The target is UPF0102 protein E3J30_09650, from Chloroflexota.

Target sequence: MKTRKSRRLIALTHQKRLGEWGEAEARRYLETQAYVFIERNFRVPEGEIDLVMQDGDIVVFVEVKARTSNKFGAPEESVSKVKRQRLQRAAWAFLQEHEMLDSSWRIDVVAIEASPNRTIRRLDHYPGAFDIDLNSL

Starting minibinder sequence: MSLIEKLIIILKKLAKKIVNNAKATKETGIAYAKALGSGGELERRTKKAYREDFNQLQVSIFTFVLTFEYLIKEIKK

All structures and changes in binding described here are predictions, not measurements.

## Design 1

Binder V59 rests against target W105 and I132. After V59->A, is the binder predicted to attach better?

Yes, and this becomes the parent sequence, on which further mutations are made. A59 touches only W105. Binder N55 and Q58 gain hydrogen bonds to the backbone of target F130 and I132, respectively, while binder K23 loses its salt bridge to target D131. The smaller side chain may let the binder's second helix settle closer.

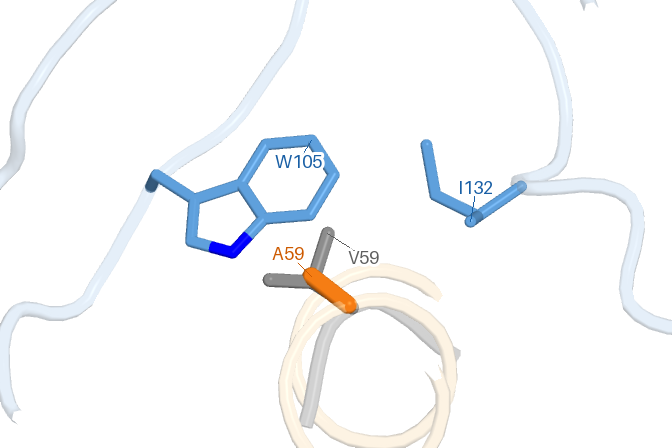
V59->A beside target W105 and I132, with the old side chain gray, the new one orange and target residues blue. Here and below, any dashes link polar atoms that lie close in one sampled model; the text goes by what most predictions agree on, which may be fewer bonds.

## Design 2

K16, on the binder's first helix, touches target L134. Does K16->E push predicted affinity up or down?

Neither, it seems, so the parent sequence stays. E16 makes no lasting target contact, which suggests that the lysine's contact is dispensable.

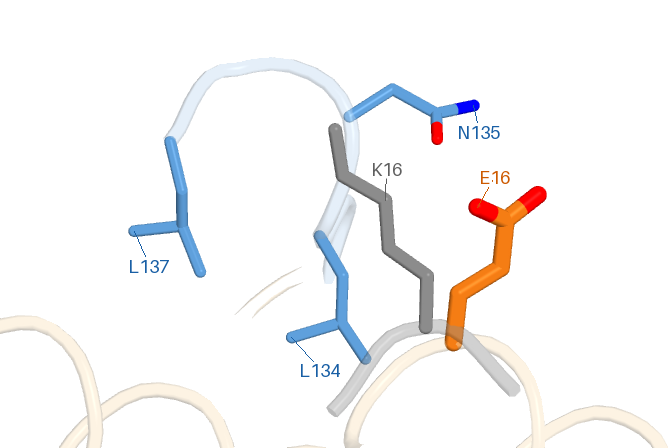
K16->E near target L134, N135 and L137.

## Design 3

Binder N55 and Q56 hydrogen-bond to the backbone of target F130 and W105, while binder T67 bonds to target W92 and touches L101. Does predicted binding fall with N55->F, Q56->S and T67->D?

Yes, it falls. F55 spreads over target R106, I107 and F130 to I132, and D67 keeps the threonine's contacts, but S56 disengages. The binder's first helix trades target L134 and L137 for L101 and D102. The lost backbone bonds may outweigh the new packing.

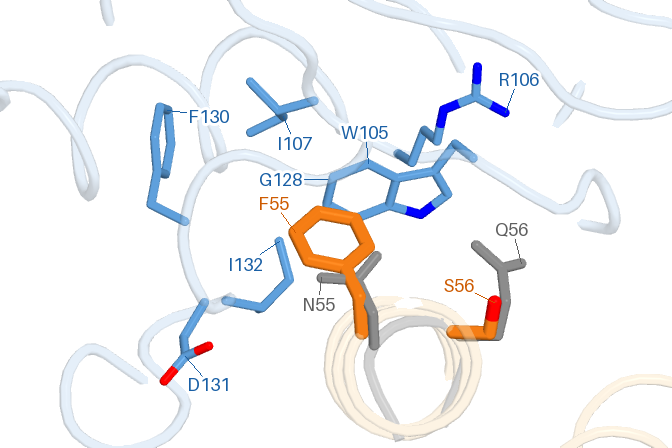
N55->F and Q56->S with target W105 to I107 and F130 to I132.

## Design 4

Binder Q56 bonds to the target's W105 backbone, binder L66 meets target W92 and L137, and binder T67 meets target W92 and L101. Is complex formation favoured or disfavoured by Q56->F, L66->A and T67->I?

Strongly disfavoured, by prediction. No reliable bound arrangement emerges, so contacts cannot explain it. Removing hydrogen-bonding groups while shrinking a hydrophobic side chain is a plausible cause.

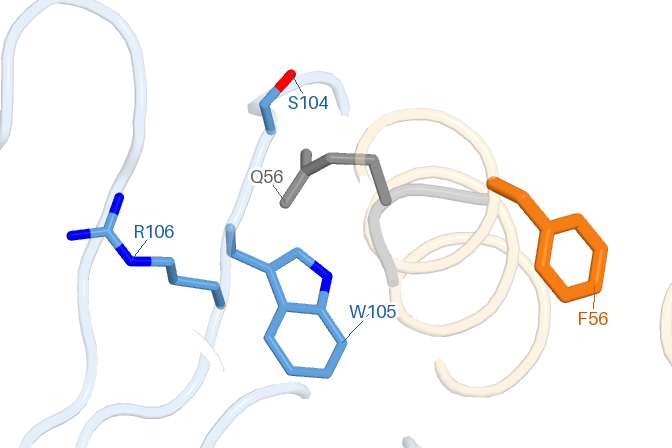
Q56->F laid onto the parent's pose, near target S104, W105 and R106.

## Design 5

Binder F62 nestles among target Q88, W105, I132, L134 and L137. Does the F62->H variant still hold on as well?

No, it is predicted to hold on far less well, and its placement becomes uncertain. Histidine is smaller and more polar, probably a poorer match for this largely hydrophobic pocket.

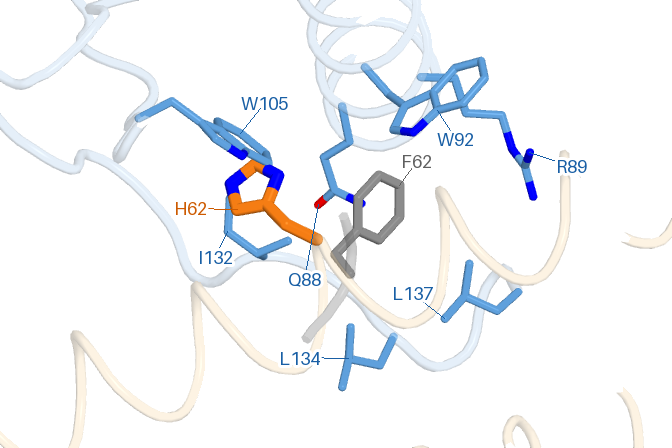
F62->H overlaid on the parent's pose, among target Q88, W105, I132, L134 and L137.

## Design 6

In the binder, Q56 bonds to the target's W105 backbone, F62 fills the pocket and V65 touches target L137. Do Q56->M, F62->I and V65->W tend to improve or spoil binding?

They spoil predicted binding badly. M56 only grazes target S104, I62 no longer reaches target L134 or L137, and W65 stays on L137. Binder N55 and Y70 also lose their hydrogen bonds. An underfilled pocket and lost polar links probably outweigh gains such as a salt bridge from binder R51 to target D131.

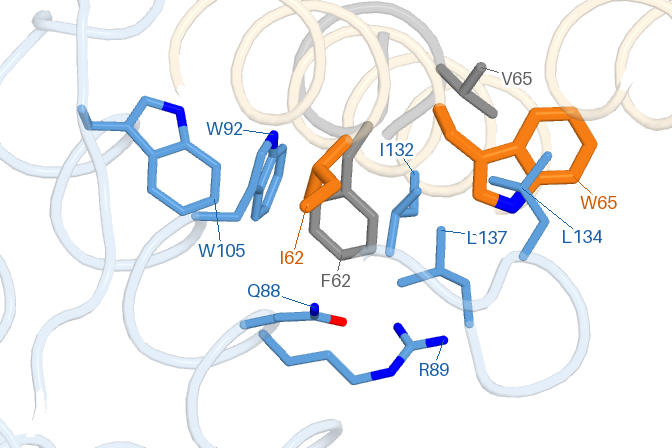
F62->I and V65->W with target Q88, W105, I132, L134 and L137.

## Design 7

Binder K16 touches target L134, while binder F62 occupies the pocket and L66 lies against target W92 and L137. Does the binder attach better after K16->P, F62->M and L66->I?

No, it is expected to attach far less well, with no dependable complex to inspect. Proline may disrupt the first helix and methionine lacks the flat ring, but the effects cannot be separated.

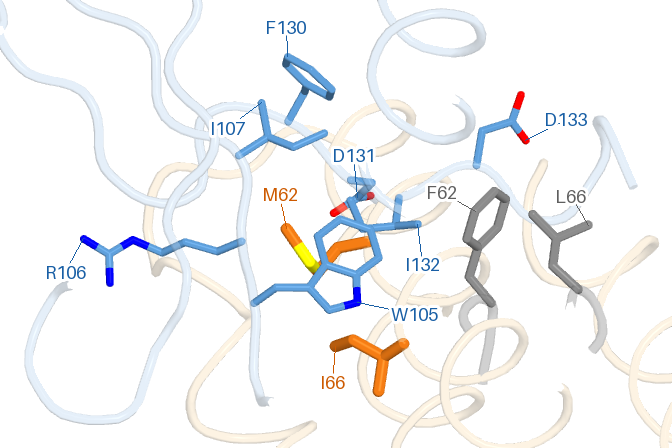
F62->M and L66->I laid onto the parent's pose, with target W105 to I107 and F130 to D133.

## Design 8

Binder F54 grazes target D131. Binder T63 bonds to target W105 and touches L101, and binder Y70 lies on target W92 and Q96, bonding to the latter. Do F54->Y, T63->S and Y70->L move affinity up or down?

Predicted affinity hardly moves, and the mutations are not kept. Y54 remains peripheral, S63 only brushes the target, and L70 keeps the packing without the bond. A new hydrogen bond from the backbone of binder A59 to target W105 may offset the losses.

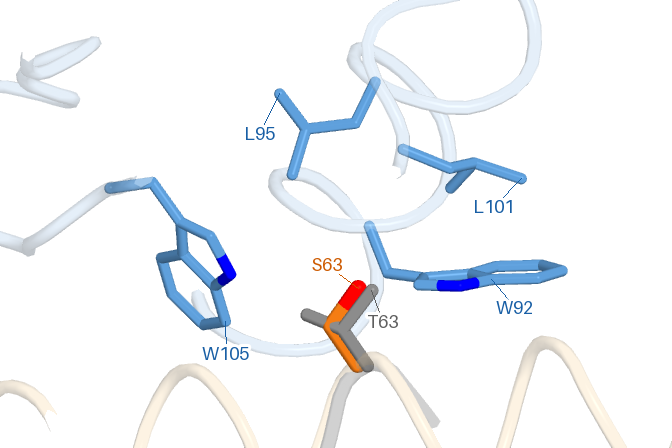
T63->S among target W92, L95, L101 and W105.

## Design 9

Binder Y70 contacts target W92 and hydrogen-bonds to Q96. Does binding go down after Y70->M alone?

No, computed binding stays level, and the parent sequence stands. M70 lies against both target residues without the hydrogen bond, so that bond appears to contribute little.

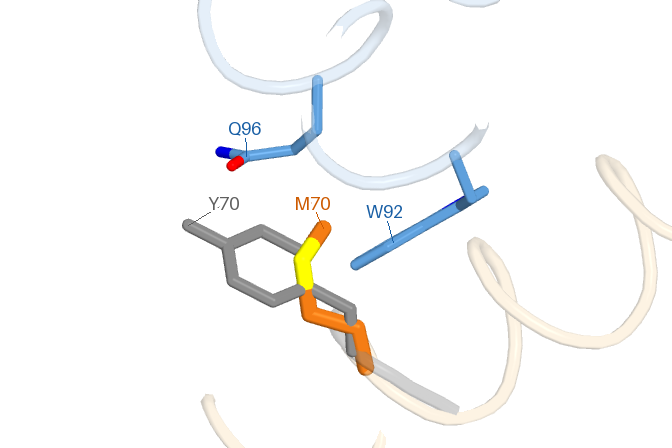
Y70->M beside target W92 and Q96.

## Design 10

Binder K16 and V65 touch target L134 and L137, respectively, and binder Y70 meets target W92 and Q96. Do K16->A, V65->I and Y70->F favour or disfavour complex formation?

Neither, by prediction, so none is carried forward. A16 leaves the target, I65 keeps L137, and F70 retains only W92. The contacts given up again seem to be minor ones.

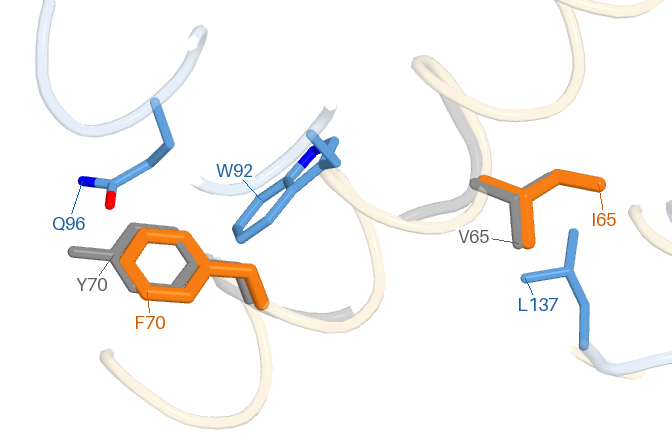
Y70->F and V65->I with target W92, Q96 and L137.

## Design 11

Binder K12 touches target L137, binder A59 faces target W105, and binder L66 meets target W92 and L137. With K12->F, A59->L and L66->Y, does the binder hold on as well as before?

No, its predicted hold is much weaker, and it cannot be placed reliably. Crowding by larger side chains at 59 and 66 is a possible reason, consistent with the benefit of shrinking position 59.

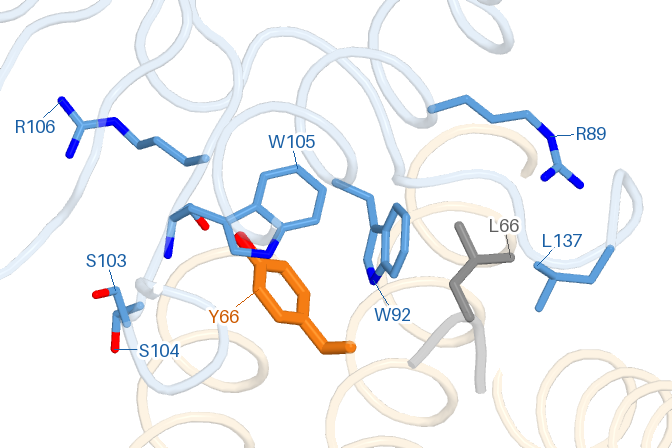
L66->Y overlaid on the parent's pose, near target R89, W92, W105 and L137.

## Design 12

Binder N55 bonds to the target's F130 backbone, while binder F62 and L66 cover the pocket and neighbouring target W92. Would N55->D, F62->R and L66->I improve or spoil binding?

They are predicted to spoil it severely, leaving no trustworthy structure. Burying a charged arginine among hydrophobic residues is likely costly, though the other mutations may contribute.

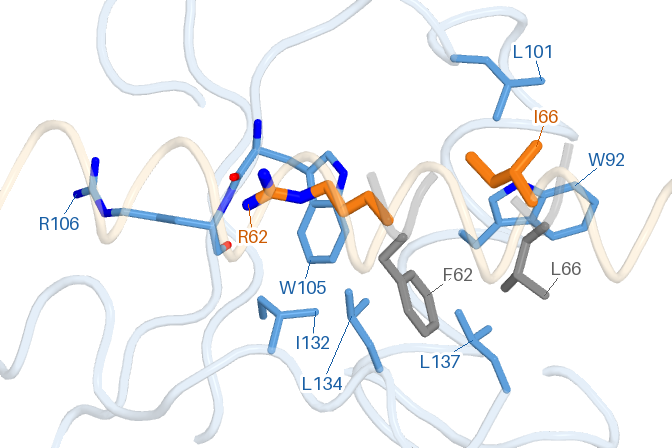
F62->R and L66->I laid onto the parent's pose, with target W92, W105, I132, L134 and L137.

## Design 13

Binder V19 touches target L134, binder A59 touches target W105, and binder F62 sits in the pocket. Is attachment better after V19->I, A59->V and F62->Y?

No, modelled attachment is weaker. I19 keeps L134, V59 regains target I132, and Y62 preserves the pocket contacts while bonding to the target's R89 backbone. However, binder N55 loses its backbone bond, and binder K16 and T63 lose packing. Reversing the helpful alanine mutation is the likeliest explanation, though it is not isolated here.

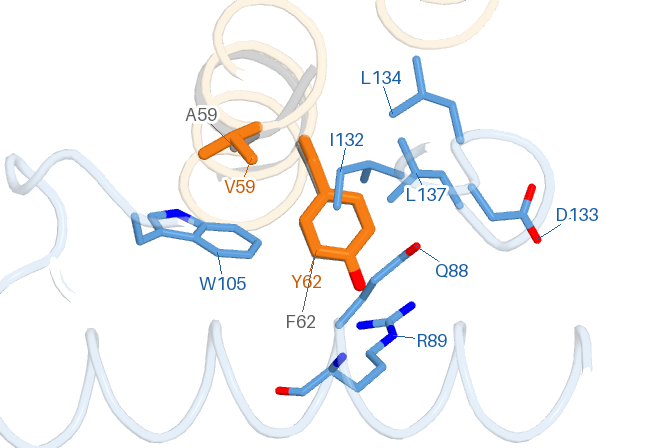
F62->Y and A59->V with target Q88, R89, W105, I132, L134 and L137.

## Design 14

Binder Q56 bonds to the target's W105 backbone, while binder F62 fills the pocket and L66 meets target W92 and L137. Which way do Q56->F, F62->I and L66->F push affinity?

Far down, by prediction, with no credible complex to show why. Losing both the backbone bond and the pocket's ring may be more than added hydrophobic bulk can repay.

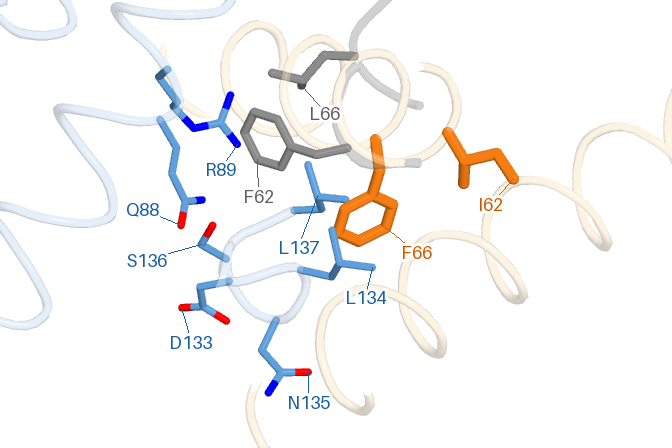
F62->I and L66->F overlaid on the parent's pose, near target Q88, R89 and D133 to L137.

## Design 15

L3 and A33, on the binder's first helix, make no lasting target contact, whereas binder F62 lies in the pocket. Does binding drop after L3->E, A33->S and F62->Y?

No, predicted binding rises greatly, and this becomes the parent sequence, with A59 retained. Y62 keeps the ring's contacts and hydrogen-bonds to the target's R89 backbone. On the first helix, binder K12, K16 and V19 release target L137 and L134, while binder I10 meets target L101 and binder K13 forms a salt bridge with target D102.

Tyrosine plausibly suits a hydrophobic pocket with a backbone partner in reach. Yet design 13 has that bond too, and E3 and S33, though still off the interface, may act indirectly, so the credit belongs to the set.

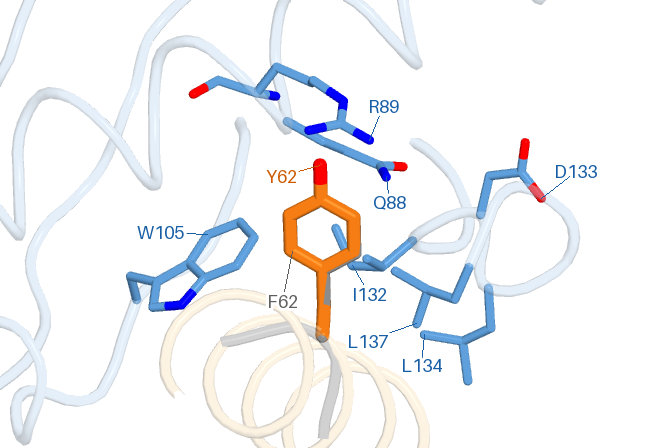
F62->Y among target Q88, R89, W105, I132, L134 and L137.

## Design 16

Binder L14 skims target L101 and D102, binder Y62 fills the pocket and bonds to target R89, and binder Y70 meets target W92 and Q96. Is the complex favoured or disfavoured by L14->F, Y62->H and Y70->F?

Disfavoured, in the prediction. F14 makes fuller contact, and F70 keeps its packing without the hydrogen bond. H62 bonds to target Q88 but loses R89 and L134. As in design 5, histidine probably fills the pocket less well.

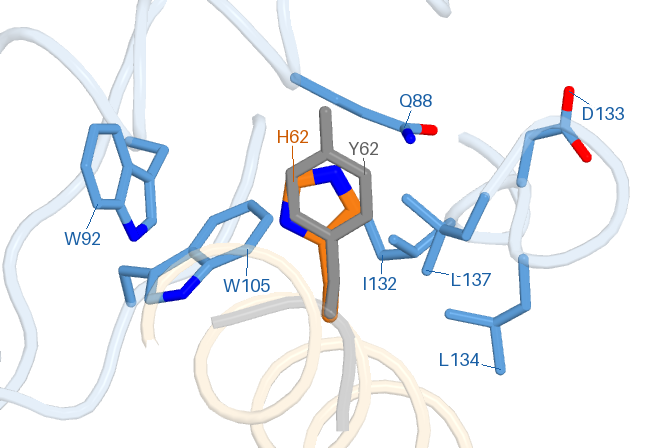
Y62->H with target Q88, W105, I132, L134 and L137.

## Design 17

Binder T63 bonds to target W105 and touches L101, while binder L66 leans on target W92 and binder T67 bonds to it. Does a variant with T63->F, L66->W and T67->M hold on as well?

No, it is expected to hold on far less well, and no convincing placement is found. The larger side chains may not fit against the target's tryptophans, and the threonine hydroxyls are gone.

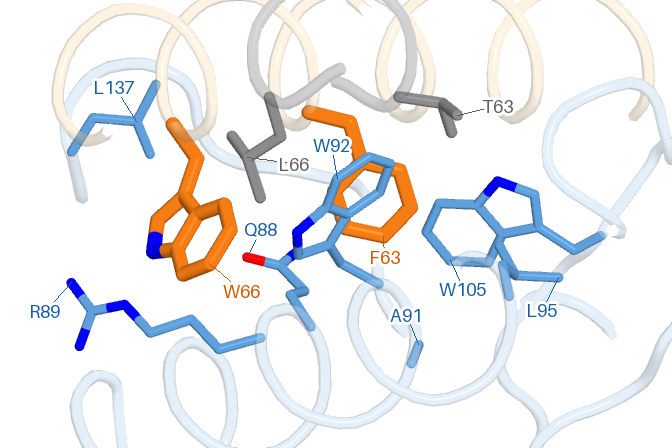
T63->F and L66->W near target W92, L95, W105 and L137.

## Design 18

Binder Y70 rests on target W92 and Q96 and bonds to Q96. Does Y70->Q tend to improve or spoil predicted binding?

It seems to do neither, and the parent sequence stays. Q70 keeps only W92, while binder L66 regains target L137. This position appears to tolerate polar as well as hydrophobic side chains.

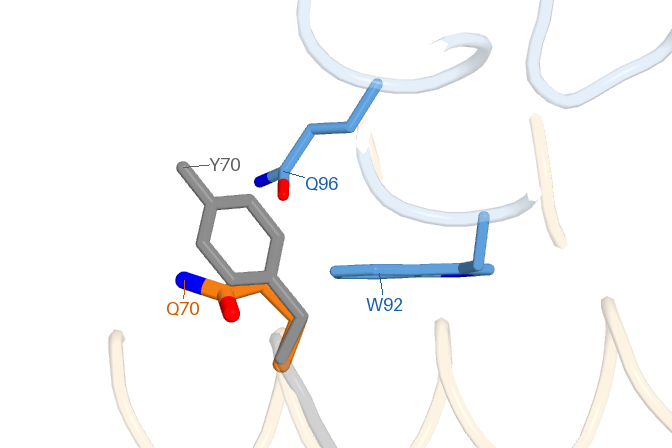
Y70->Q beside target W92 and Q96.

## Design 19

Binder Q56 hydrogen-bonds to the target's W105 backbone. Does the binder attach better after Q56->N?

No, predicted attachment is about as before, so Q56 stays. The shorter N56 only brushes W105. This bond therefore seems dispensable here, and its loss alone is unlikely to explain the earlier setbacks involving position 56.

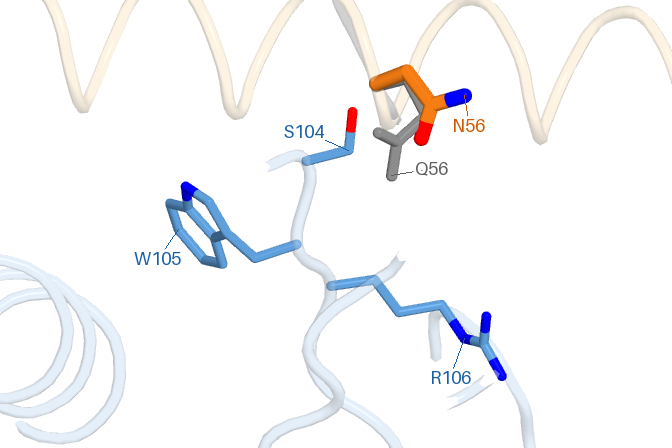
Q56->N near target S104, W105 and R106.

## What this target wants

The best overall is design 15, which carries L3->E, A33->S, V59->A and F62->Y and is predicted to bind far better than the start, with a confidently modelled interface.

Final sequence: MSEIEKLIIILKKLAKKIVNNAKATKETGIAYSKALGSGGELERRTKKAYREDFNQLQASIYTFVLTFEYLIKEIKK

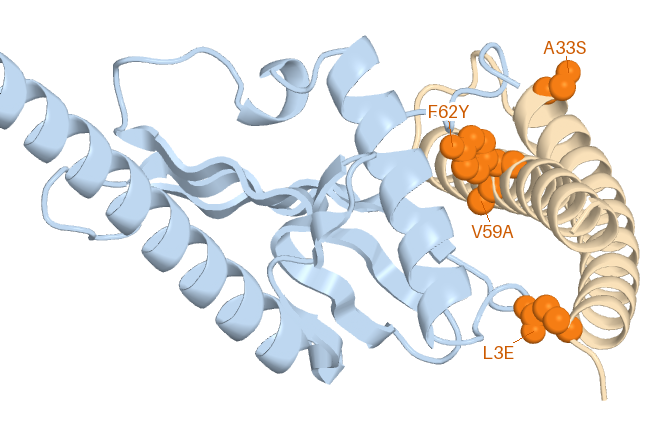
The final complex, with the target pale blue, the binder pale orange and side chains changed from the start as orange spheres.

The predictions favour an interface carried by the binder's second helix. Position 62 calls for a large aromatic ring among target Q88, W105, I132, L134 and L137, and tyrosine also reaches the R89 backbone. Binder position 59 does best with a small residue against target W105, alanine being the only gain traced to a single mutation.

Around this core, the best design keeps binder N55 and Q58 bonded to the target backbone, and the moderately sized T63, L66 and T67 against target W105 and W92. Binder I10 and K13 add hydrophobic contact and a complementary charge at target L101 and D102. Binder positions 16 and 70 are tolerant, and conservative changes at 54, 56, 63 and 65 appear acceptable.

The predictions argue against histidine at binder position 62. On the less direct evidence of combined mutations, they also discourage non-aromatic residues there, more bulk at 59, 63 or 67, replacing L66, and proline within the first helix.